Student: The target is an endoribonuclease L-PSP/chorismate mutase-like protein.

Target sequence: MSSPTAGSTGRAPAFFTYPGYGETLLQEMRYNQAVRIEDRIETAGQGGWNPTTGEIPASLTDEIDQAFANVDLALRAAGGQGWSQVYRIRLYALDEAMVPEGLGRMVENIDKWCGGGGGVAPSSGGSGGSAGEGDAKQGERRRPILTGVGVSMLGQPGMRIEIEVAAYAP

Starting binder: MTWKELFAPEDLAELQRRVDGDASDEDLREFVAGAFERAAESHPDLDVKAIAALFFHFFESGNPENNLRGFLRRMLARYR

A model of the two together, with the target as the first chain:
């Protein structure tokens, strides 16, 4: 069975959101969270909002973790397999996120979700008995391209980071 | 962890002098890279090299040395 798009086959973009706050953003801010064009998925920028309530965590590291999780959620809403298919990351960060704790947590999340240099961790790349783990090794080689941009404001009070990605989801 | 906790106190002091003085943008970048290397030695439990790489990635488009100087000035102002 070929992969269907939302409601039709063809070249037209299909648009997706996730339950909860994604639906709220569609209704109130008039935008979707992901778009699929054939084998490509692109996400709208994902903040660290709770995907049900829209609340931004007070903790910087909790916000960063949630933003990365929301990217995964948006990709899956579009029928993708999440971060394993991401080839491009754009990070938008306020000065408040550009502290060692924030940068370190961004690095940890990139390693966890994108498998840089050894799956989630080259260090955990405890790839010892590597029989049958070709996909994990392929994930290591597919570390995304990345752009980081310092910005002076983001779209909601309390937001310190926003992440948009592109994925190849055949 | 804050920049004050990551960087050696003498490196922060020297950064302040260089940001305010005649250091070229290349000299600033080079000094910050050295400060990260020293921080990596002082914090072996952190992946300071990866933190540094991501940090510098934010300043590689447009006129990055000017953007770096501005960021450093704002960062240092928080610790006066």

The structures and binding effects are all predictions, so they may be mistaken.

What happens in the first round, with Met1→Arg/Leu54→Gly/Phe58→Met/Phe71→Leu in the binder?

Tutor: The design is much less likely to bind, by the model. In the starting binder, Leu54 lies against the target's helical Leu103, Met106 and Val107, while Phe58 reaches across target Leu91, Ala93, Met98, Leu103, Gly148 and Val149. The mutant cannot be placed reliably. Lost hydrophobic contact is a plausible cause, but none of the four mutations can be singled out.

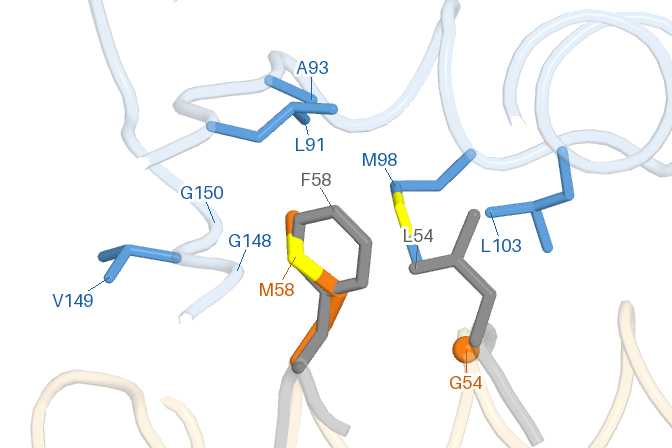
Binder Phe58→Met/Leu54→Gly is shown with old side chains gray, new ones orange, and target residues including Leu91, Met98 and Leu103 blue. Here and below, any dashes link polar atoms that lie close in one sampled model; some don't hold up in repeat predictions, and the text doesn't count them.

Student: What about Phe58→Tyr alone in the binder?

Tutor: By the model, binding becomes less likely. Tyrosine keeps most of the phenylalanine's contacts but loses target Leu91, suggesting that the added hydroxyl fits poorly in this nonpolar patch. The starting design remains the parent sequence.

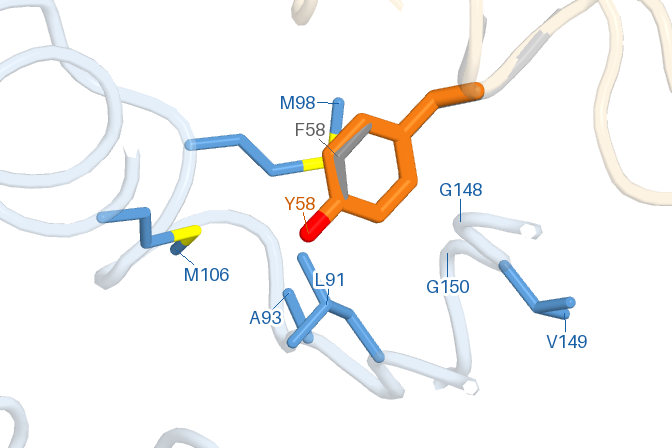
Binder Phe58→Tyr appears beside target Leu91, Ala93 and Met98.

Student: And Leu6→Ala/Ile51→Leu/Phe55→Asn/Phe71→His?

Tutor: That binder is predicted to be far less likely to bind, and its position on the target is uncertain. The original residues cover target Pro100, Leu103 and Met98, among others. Smaller or more polar replacements probably suit that greasy surface less well.

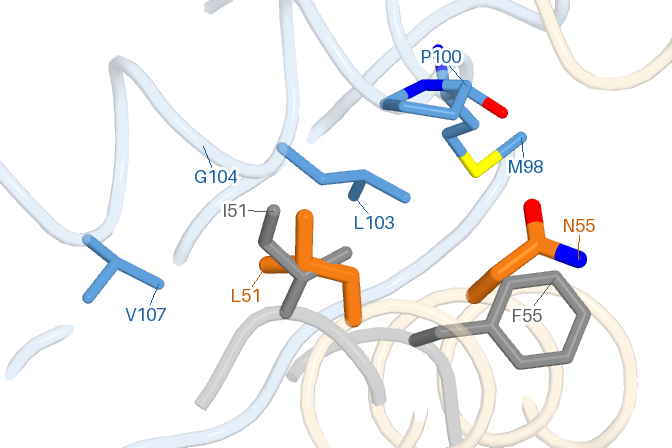
Binder Ile51→Leu/Phe55→Asn is drawn with target Pro100, Leu103 and Gly104.

Student: How does the binder fare with just Ile51→Asn?

Tutor: It is less likely to bind, by the model. Ile51, in the binder's third helix, rests against target Leu103 and Gly104. Asparagine keeps the first contact, loses the second and hydrogen bonds to the backbone of target Pro100. The new bond apparently does not repay the cost of putting a polar group here.

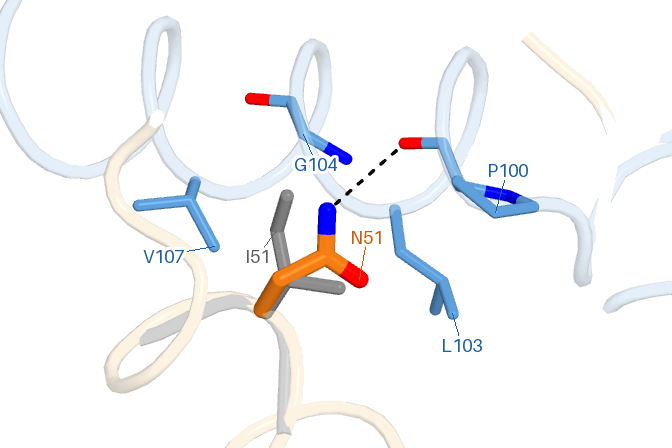
Binder Ile51→Asn appears near target Pro100, Leu103 and Gly104.

Student: What does His57→Asn do, further along that helix?

Tutor: It makes the design more likely to bind, by the model. Binder His57 hydrogen bonds to the backbone of target Leu146 and touches Leu146 and Thr147. Asparagine gives up the Thr147 contact but bonds to the backbones of both Leu146 and Gly148 on that target strand. Its compact amide can donate and accept hydrogen bonds, which probably suits exposed strand backbone. This design becomes the parent sequence.

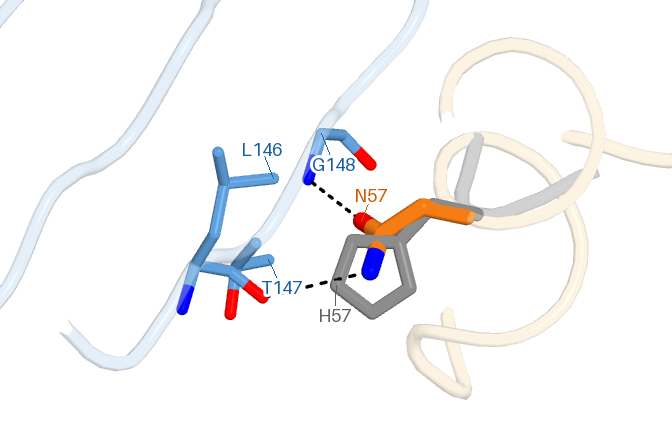
Binder His57→Asn is shown beside target Leu146, Thr147 and Gly148.

Student: What comes of adding Ala50→Gly/Ser61→Pro/Asn63→Lys/Arg73→Lys?

Tutor: The model rates this more likely to bind, so all four join Asn57 in the parent sequence. Binder position 50 now only grazes target Val107. Light contact with target Thr147 and Gly148 passes from binder position 61 to 63, and position 73 still has no stable partner. Binder Ile51 also gains contact with target Pro100. These small shifts do not clearly explain the gain or identify the mutation responsible.

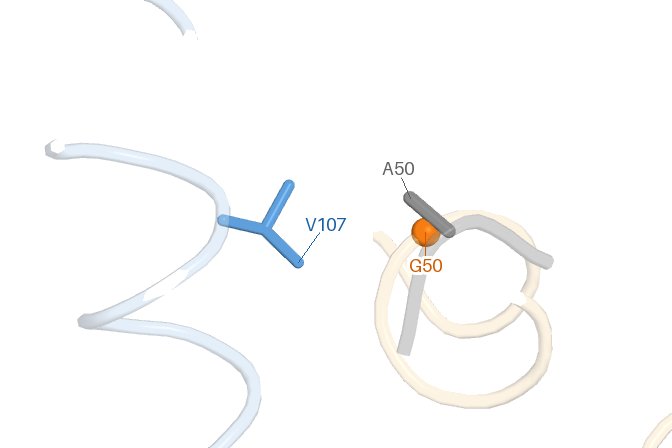
Binder Ala50→Gly is drawn with target Val107.

Student: How about Asn57→His/Phe58→Trp/Asn66→Ser/Phe71→Val?

Tutor: Binding is much less likely, by the model, and no dependable complex emerges. In the parent sequence, loop residue Asn66 now hydrogen bonds to the backbones of target Gly148 and Gly150. This round replaces both of the binder's strand-binding asparagines, enlarges its ring at 58 and shrinks position 71, any of which could hurt.

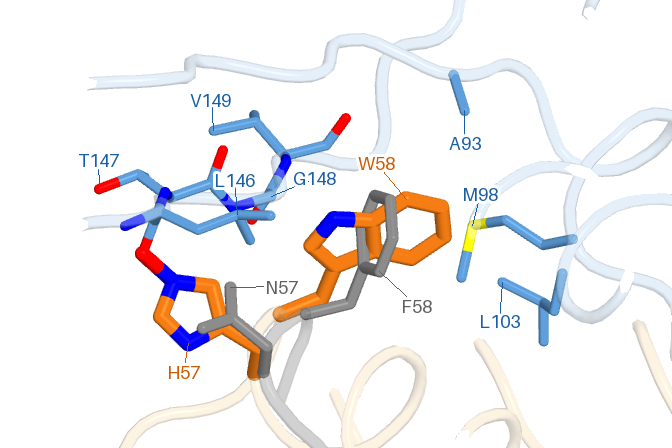
Binder Phe58→Trp/Asn57→His appears with target Met98, Leu146 and Gly148.

Student: And the binder with Asn57→Asp/Phe58→Leu/Asn66→Glu/Arg78→Lys?

Tutor: The model finds it far less likely to bind. Binder Asp57 bonds only to target Gly148, Glu66 and Lys78 make no lasting contact, and Leu58 no longer reaches target Leu91, Ala93, Leu103 or Gly150. Carboxylates cannot donate hydrogen bonds as amides do, so poorer backbone pairing may compound the loss of the ring.

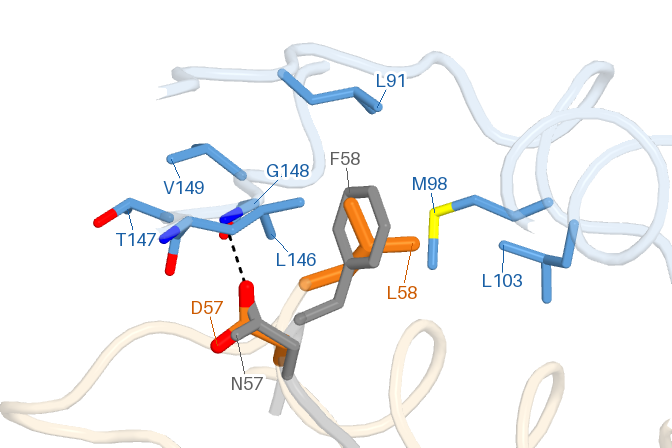
Binder Phe58→Leu/Asn57→Asp is shown near target Leu91, Leu146 and Gly148.

Student: What is the outcome of Trp3→Thr/Leu6→Phe/Leu54→Tyr/Asn66→Trp?

Tutor: A design much less likely to bind, by the model, with no trustworthy placement. Binder Trp3 normally spans target Met98, Val99, Pro100 and Leu103 and hydrogen bonds to the Met98 backbone. Threonine is probably too small for that job, while the larger residues at binder positions 54 and 66 may crowd the interface.

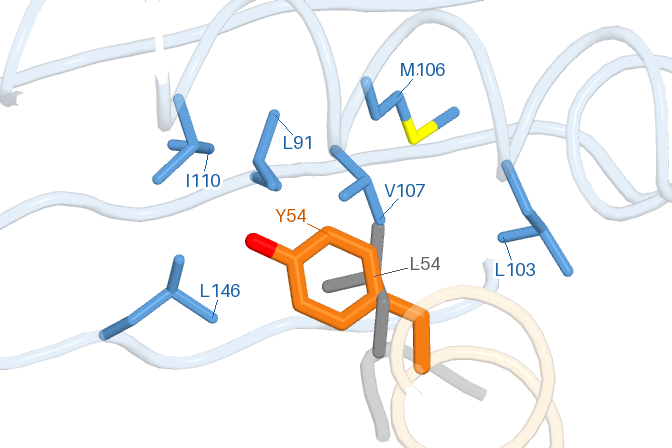
Binder Leu54→Tyr appears among target Leu91, Leu103, Met106 and Val107.

Student: What if Leu6→Phe is the only mutation?

Tutor: The design is about as likely to bind as before, by the model. Either side chain meets target Pro100, although binder Met1 loses its backbone bond to target Glu101 and binder Ile51 loses its own Pro100 contact. The ring brings no evident advantage, and the parent sequence keeps leucine.

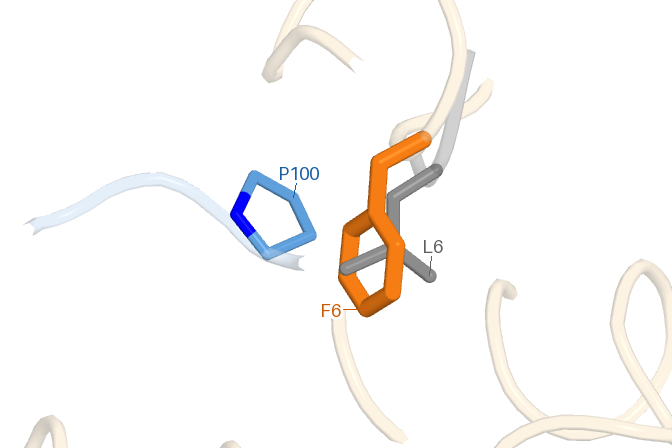
Binder Leu6→Phe is drawn beside target Pro100.

Student: Where does Phe58→Arg/Phe59→Tyr/Asn66→Asp/Arg74→Lys leave the binder?

Tutor: Far less likely to bind, according to the model. Binder Arg58 misses target Leu91, Ala93 and Leu103, Tyr59 only brushes target Met98 and Asp95, and Asp66 loses the strand hydrogen bonds. Binder Lys74 preserves the salt bridge to target Asp95. A charge in the hydrophobic patch is a reasonable suspect, though it is not isolated here.

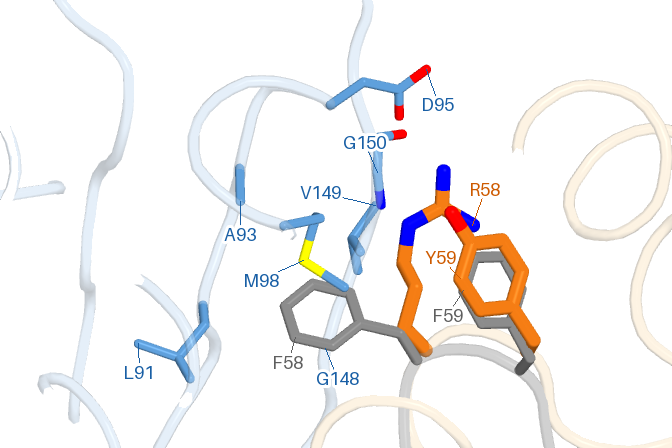
Binder Phe58→Arg/Phe59→Tyr is shown with target Asp95, Met98 and Val149.

Student: What about Asp22→Gly/Gly50→Ala/Asn57→His/Lys63→Asn, which restores three starting residues?

Tutor: By the model, it is less likely to bind. Binder Ala50 regains fuller contact with target Val107, but His57 touches target Leu146 without either of the asparagine's hydrogen bonds. Binder positions 22 and 63 have little or no contact either way. This fits the earlier preference for Asn57, although the other mutations may contribute.

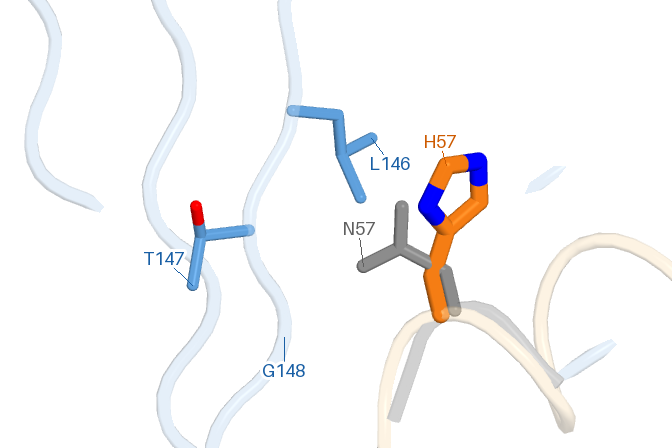
Binder Asn57→His appears beside target Leu146, Thr147 and Gly148.

Student: And Asn57→Trp by itself?

Tutor: That makes binding much less likely in the model. Tryptophan keeps a bond to the target's Leu146 backbone but has none to Gly148, and binder Leu54 loses target Leu91. The position seems to favor a small group that bonds at both points over a bulky ring.

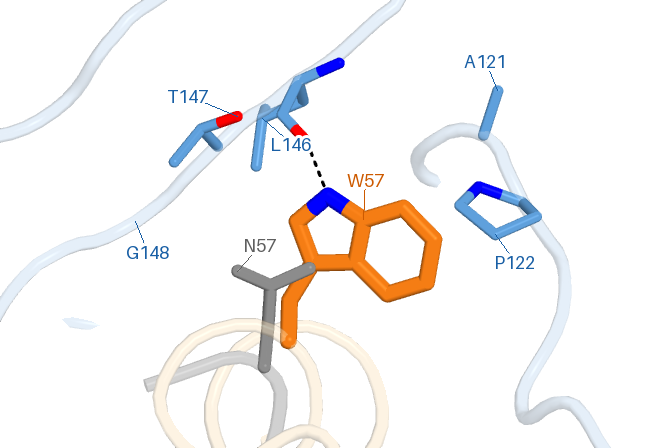
Binder Asn57→Trp is drawn with target Pro122, Leu146 and Gly148.

Student: How does the binder respond to Phe58→His?

Tutor: It becomes less likely to bind, by the model. Histidine retains target Met98, Gly148 and Val149 but loses Leu91, Ala93, Leu103 and Gly150. Binder Asn66 also loses its bond to target Gly150. A smaller, more polar ring presumably fills this space less well.

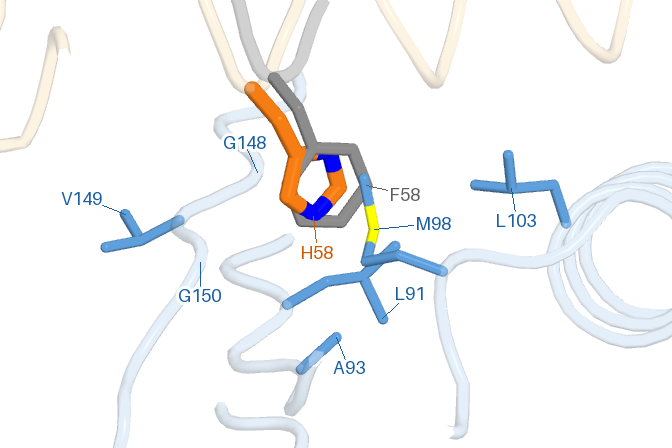
Binder Phe58→His appears among target Leu91, Ala93, Met98 and Val149.

Student: What happens with Trp3→Met/Ile51→Glu/Asn66→Arg/Phe71→Asn?

Tutor: The predicted chance of binding falls sharply, and the complex is too uncertain to read new contacts from. The binder gives up the side chains that hydrogen bond at 3 and 66, along with the ring lying against target Asp95 and Met98. It also gains a charge where isoleucine meets target Leu103. Each could be costly.

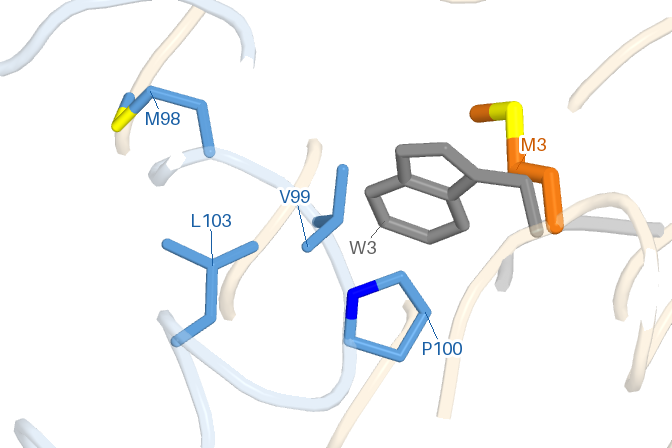
Binder Trp3→Met is shown with target Met98, Val99, Pro100 and Leu103.

Student: And with Met1→Arg/Trp3→Phe/Ile51→Arg/Leu54→Ile?

Tutor: This design is much less likely to bind, by the model. Both new arginines keep their positions' contacts, and binder Arg51 adds a bond to the target's Pro100 backbone. However, binder Phe3 retains only target Pro100, lacking the indole NH that can bond to backbone, and binder Ile54 loses target Leu91 and Met106. Those losses may outweigh the added bond.

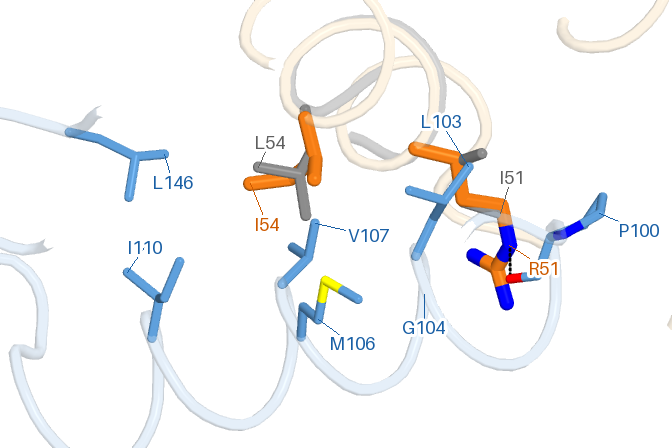
Binder Leu54→Ile/Ile51→Arg appears near target Pro100, Leu103 and Val107.

Student: What does Leu54→Ile/Phe55→Tyr/Asn57→Asp/Lys63→Arg do?

Tutor: It leaves the binder less likely to bind, by the model. Here binder Ile54 and Tyr55 keep the parent sequence's contacts, while Arg63 loses a faint one. Binder Asp57 still touches target Leu146, but only a backbone-to-backbone bond with target Gly148 replaces the side-chain bonds. Losing the amide is a plausible explanation, though not the only one.

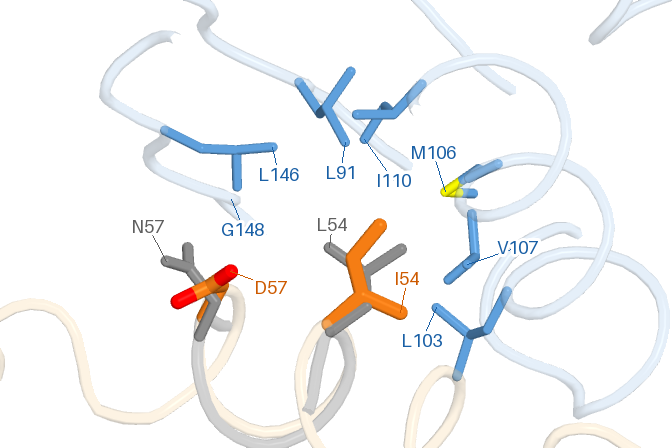
Binder Leu54→Ile/Asn57→Asp is drawn with target Leu103, Leu146 and Gly148.

Student: What about Phe55→Val on its own?

Tutor: By the model, the design is far less likely to bind. Valine hardly reaches target Leu103, which the ring lies against. Elsewhere, binder Phe58 loses target Leu103, binder Trp3 loses its packing against target Met98, and binder Met1 loses its bond to target Glu101. Phe55 may therefore hold other parts of the binder in position.

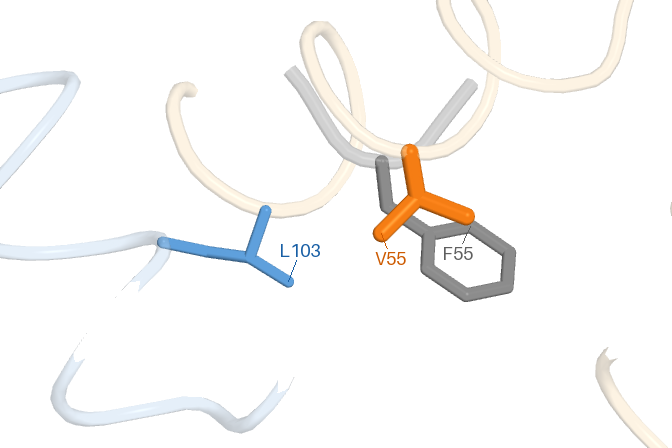
Binder Phe55→Val is shown beside target Leu103.

Student: Which design comes out best overall?

Tutor: The one carrying Ala50→Gly/His57→Asn/Ser61→Pro/Asn63→Lys/Arg73→Lys. It is more likely to bind than the starting design, by the model, and its interface is predicted with confidence.

Final binder: MTWKELFAPEDLAELQRRVDGDASDEDLREFVAGAFERAAESHPDLDVKGIAALFFNFFEPGKPENNLRGFLKRMLARYR

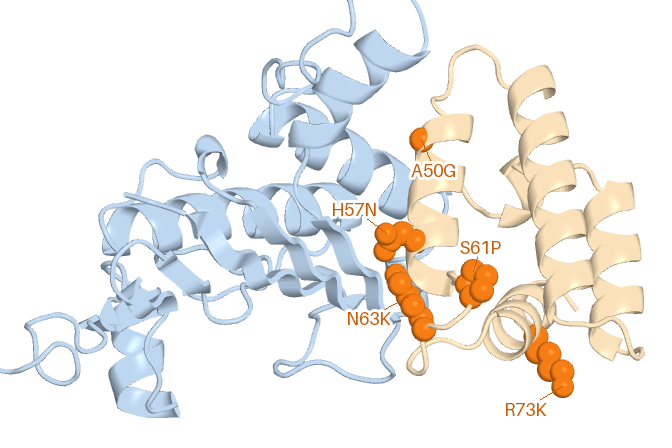
The whole final complex is shown with the target pale blue, the binder pale orange, and side chains that differ from the start as orange spheres.

Student: So what does this target want from a binder?

Tutor: The predictions favor a closely fitted hydrophobic face on the binder's third helix. Phenylalanine at 58 spans target Leu91, Ala93, Met98 and Leu103, and neither tyrosine nor histidine matches it. Binder Ile51, Leu54 and Phe55 gather around target Leu103, with single mutations supporting a nonpolar residue at 51 and a large one at 55.

Beside that patch, they favor small neutral amides that bond to the target's strand backbone: binder Asn57 for target Leu146 and Gly148, and binder Asn66 for target Gly148 and Gly150. Around the edge, binder Trp3, Phe59 and Phe71 cover target Met98, and binder Arg74 pairs with target Asp95. Binder position 6 accepts leucine or phenylalanine. Evidence for binder positions 3, 54, 59, 66, 71 and 74 is weaker, because they change only in combinations.

The predictions argue against polar or charged groups in the hydrophobic patch, shrinking the binder's ring at 55, and bulky or acidic replacements for its strand-binding asparagines.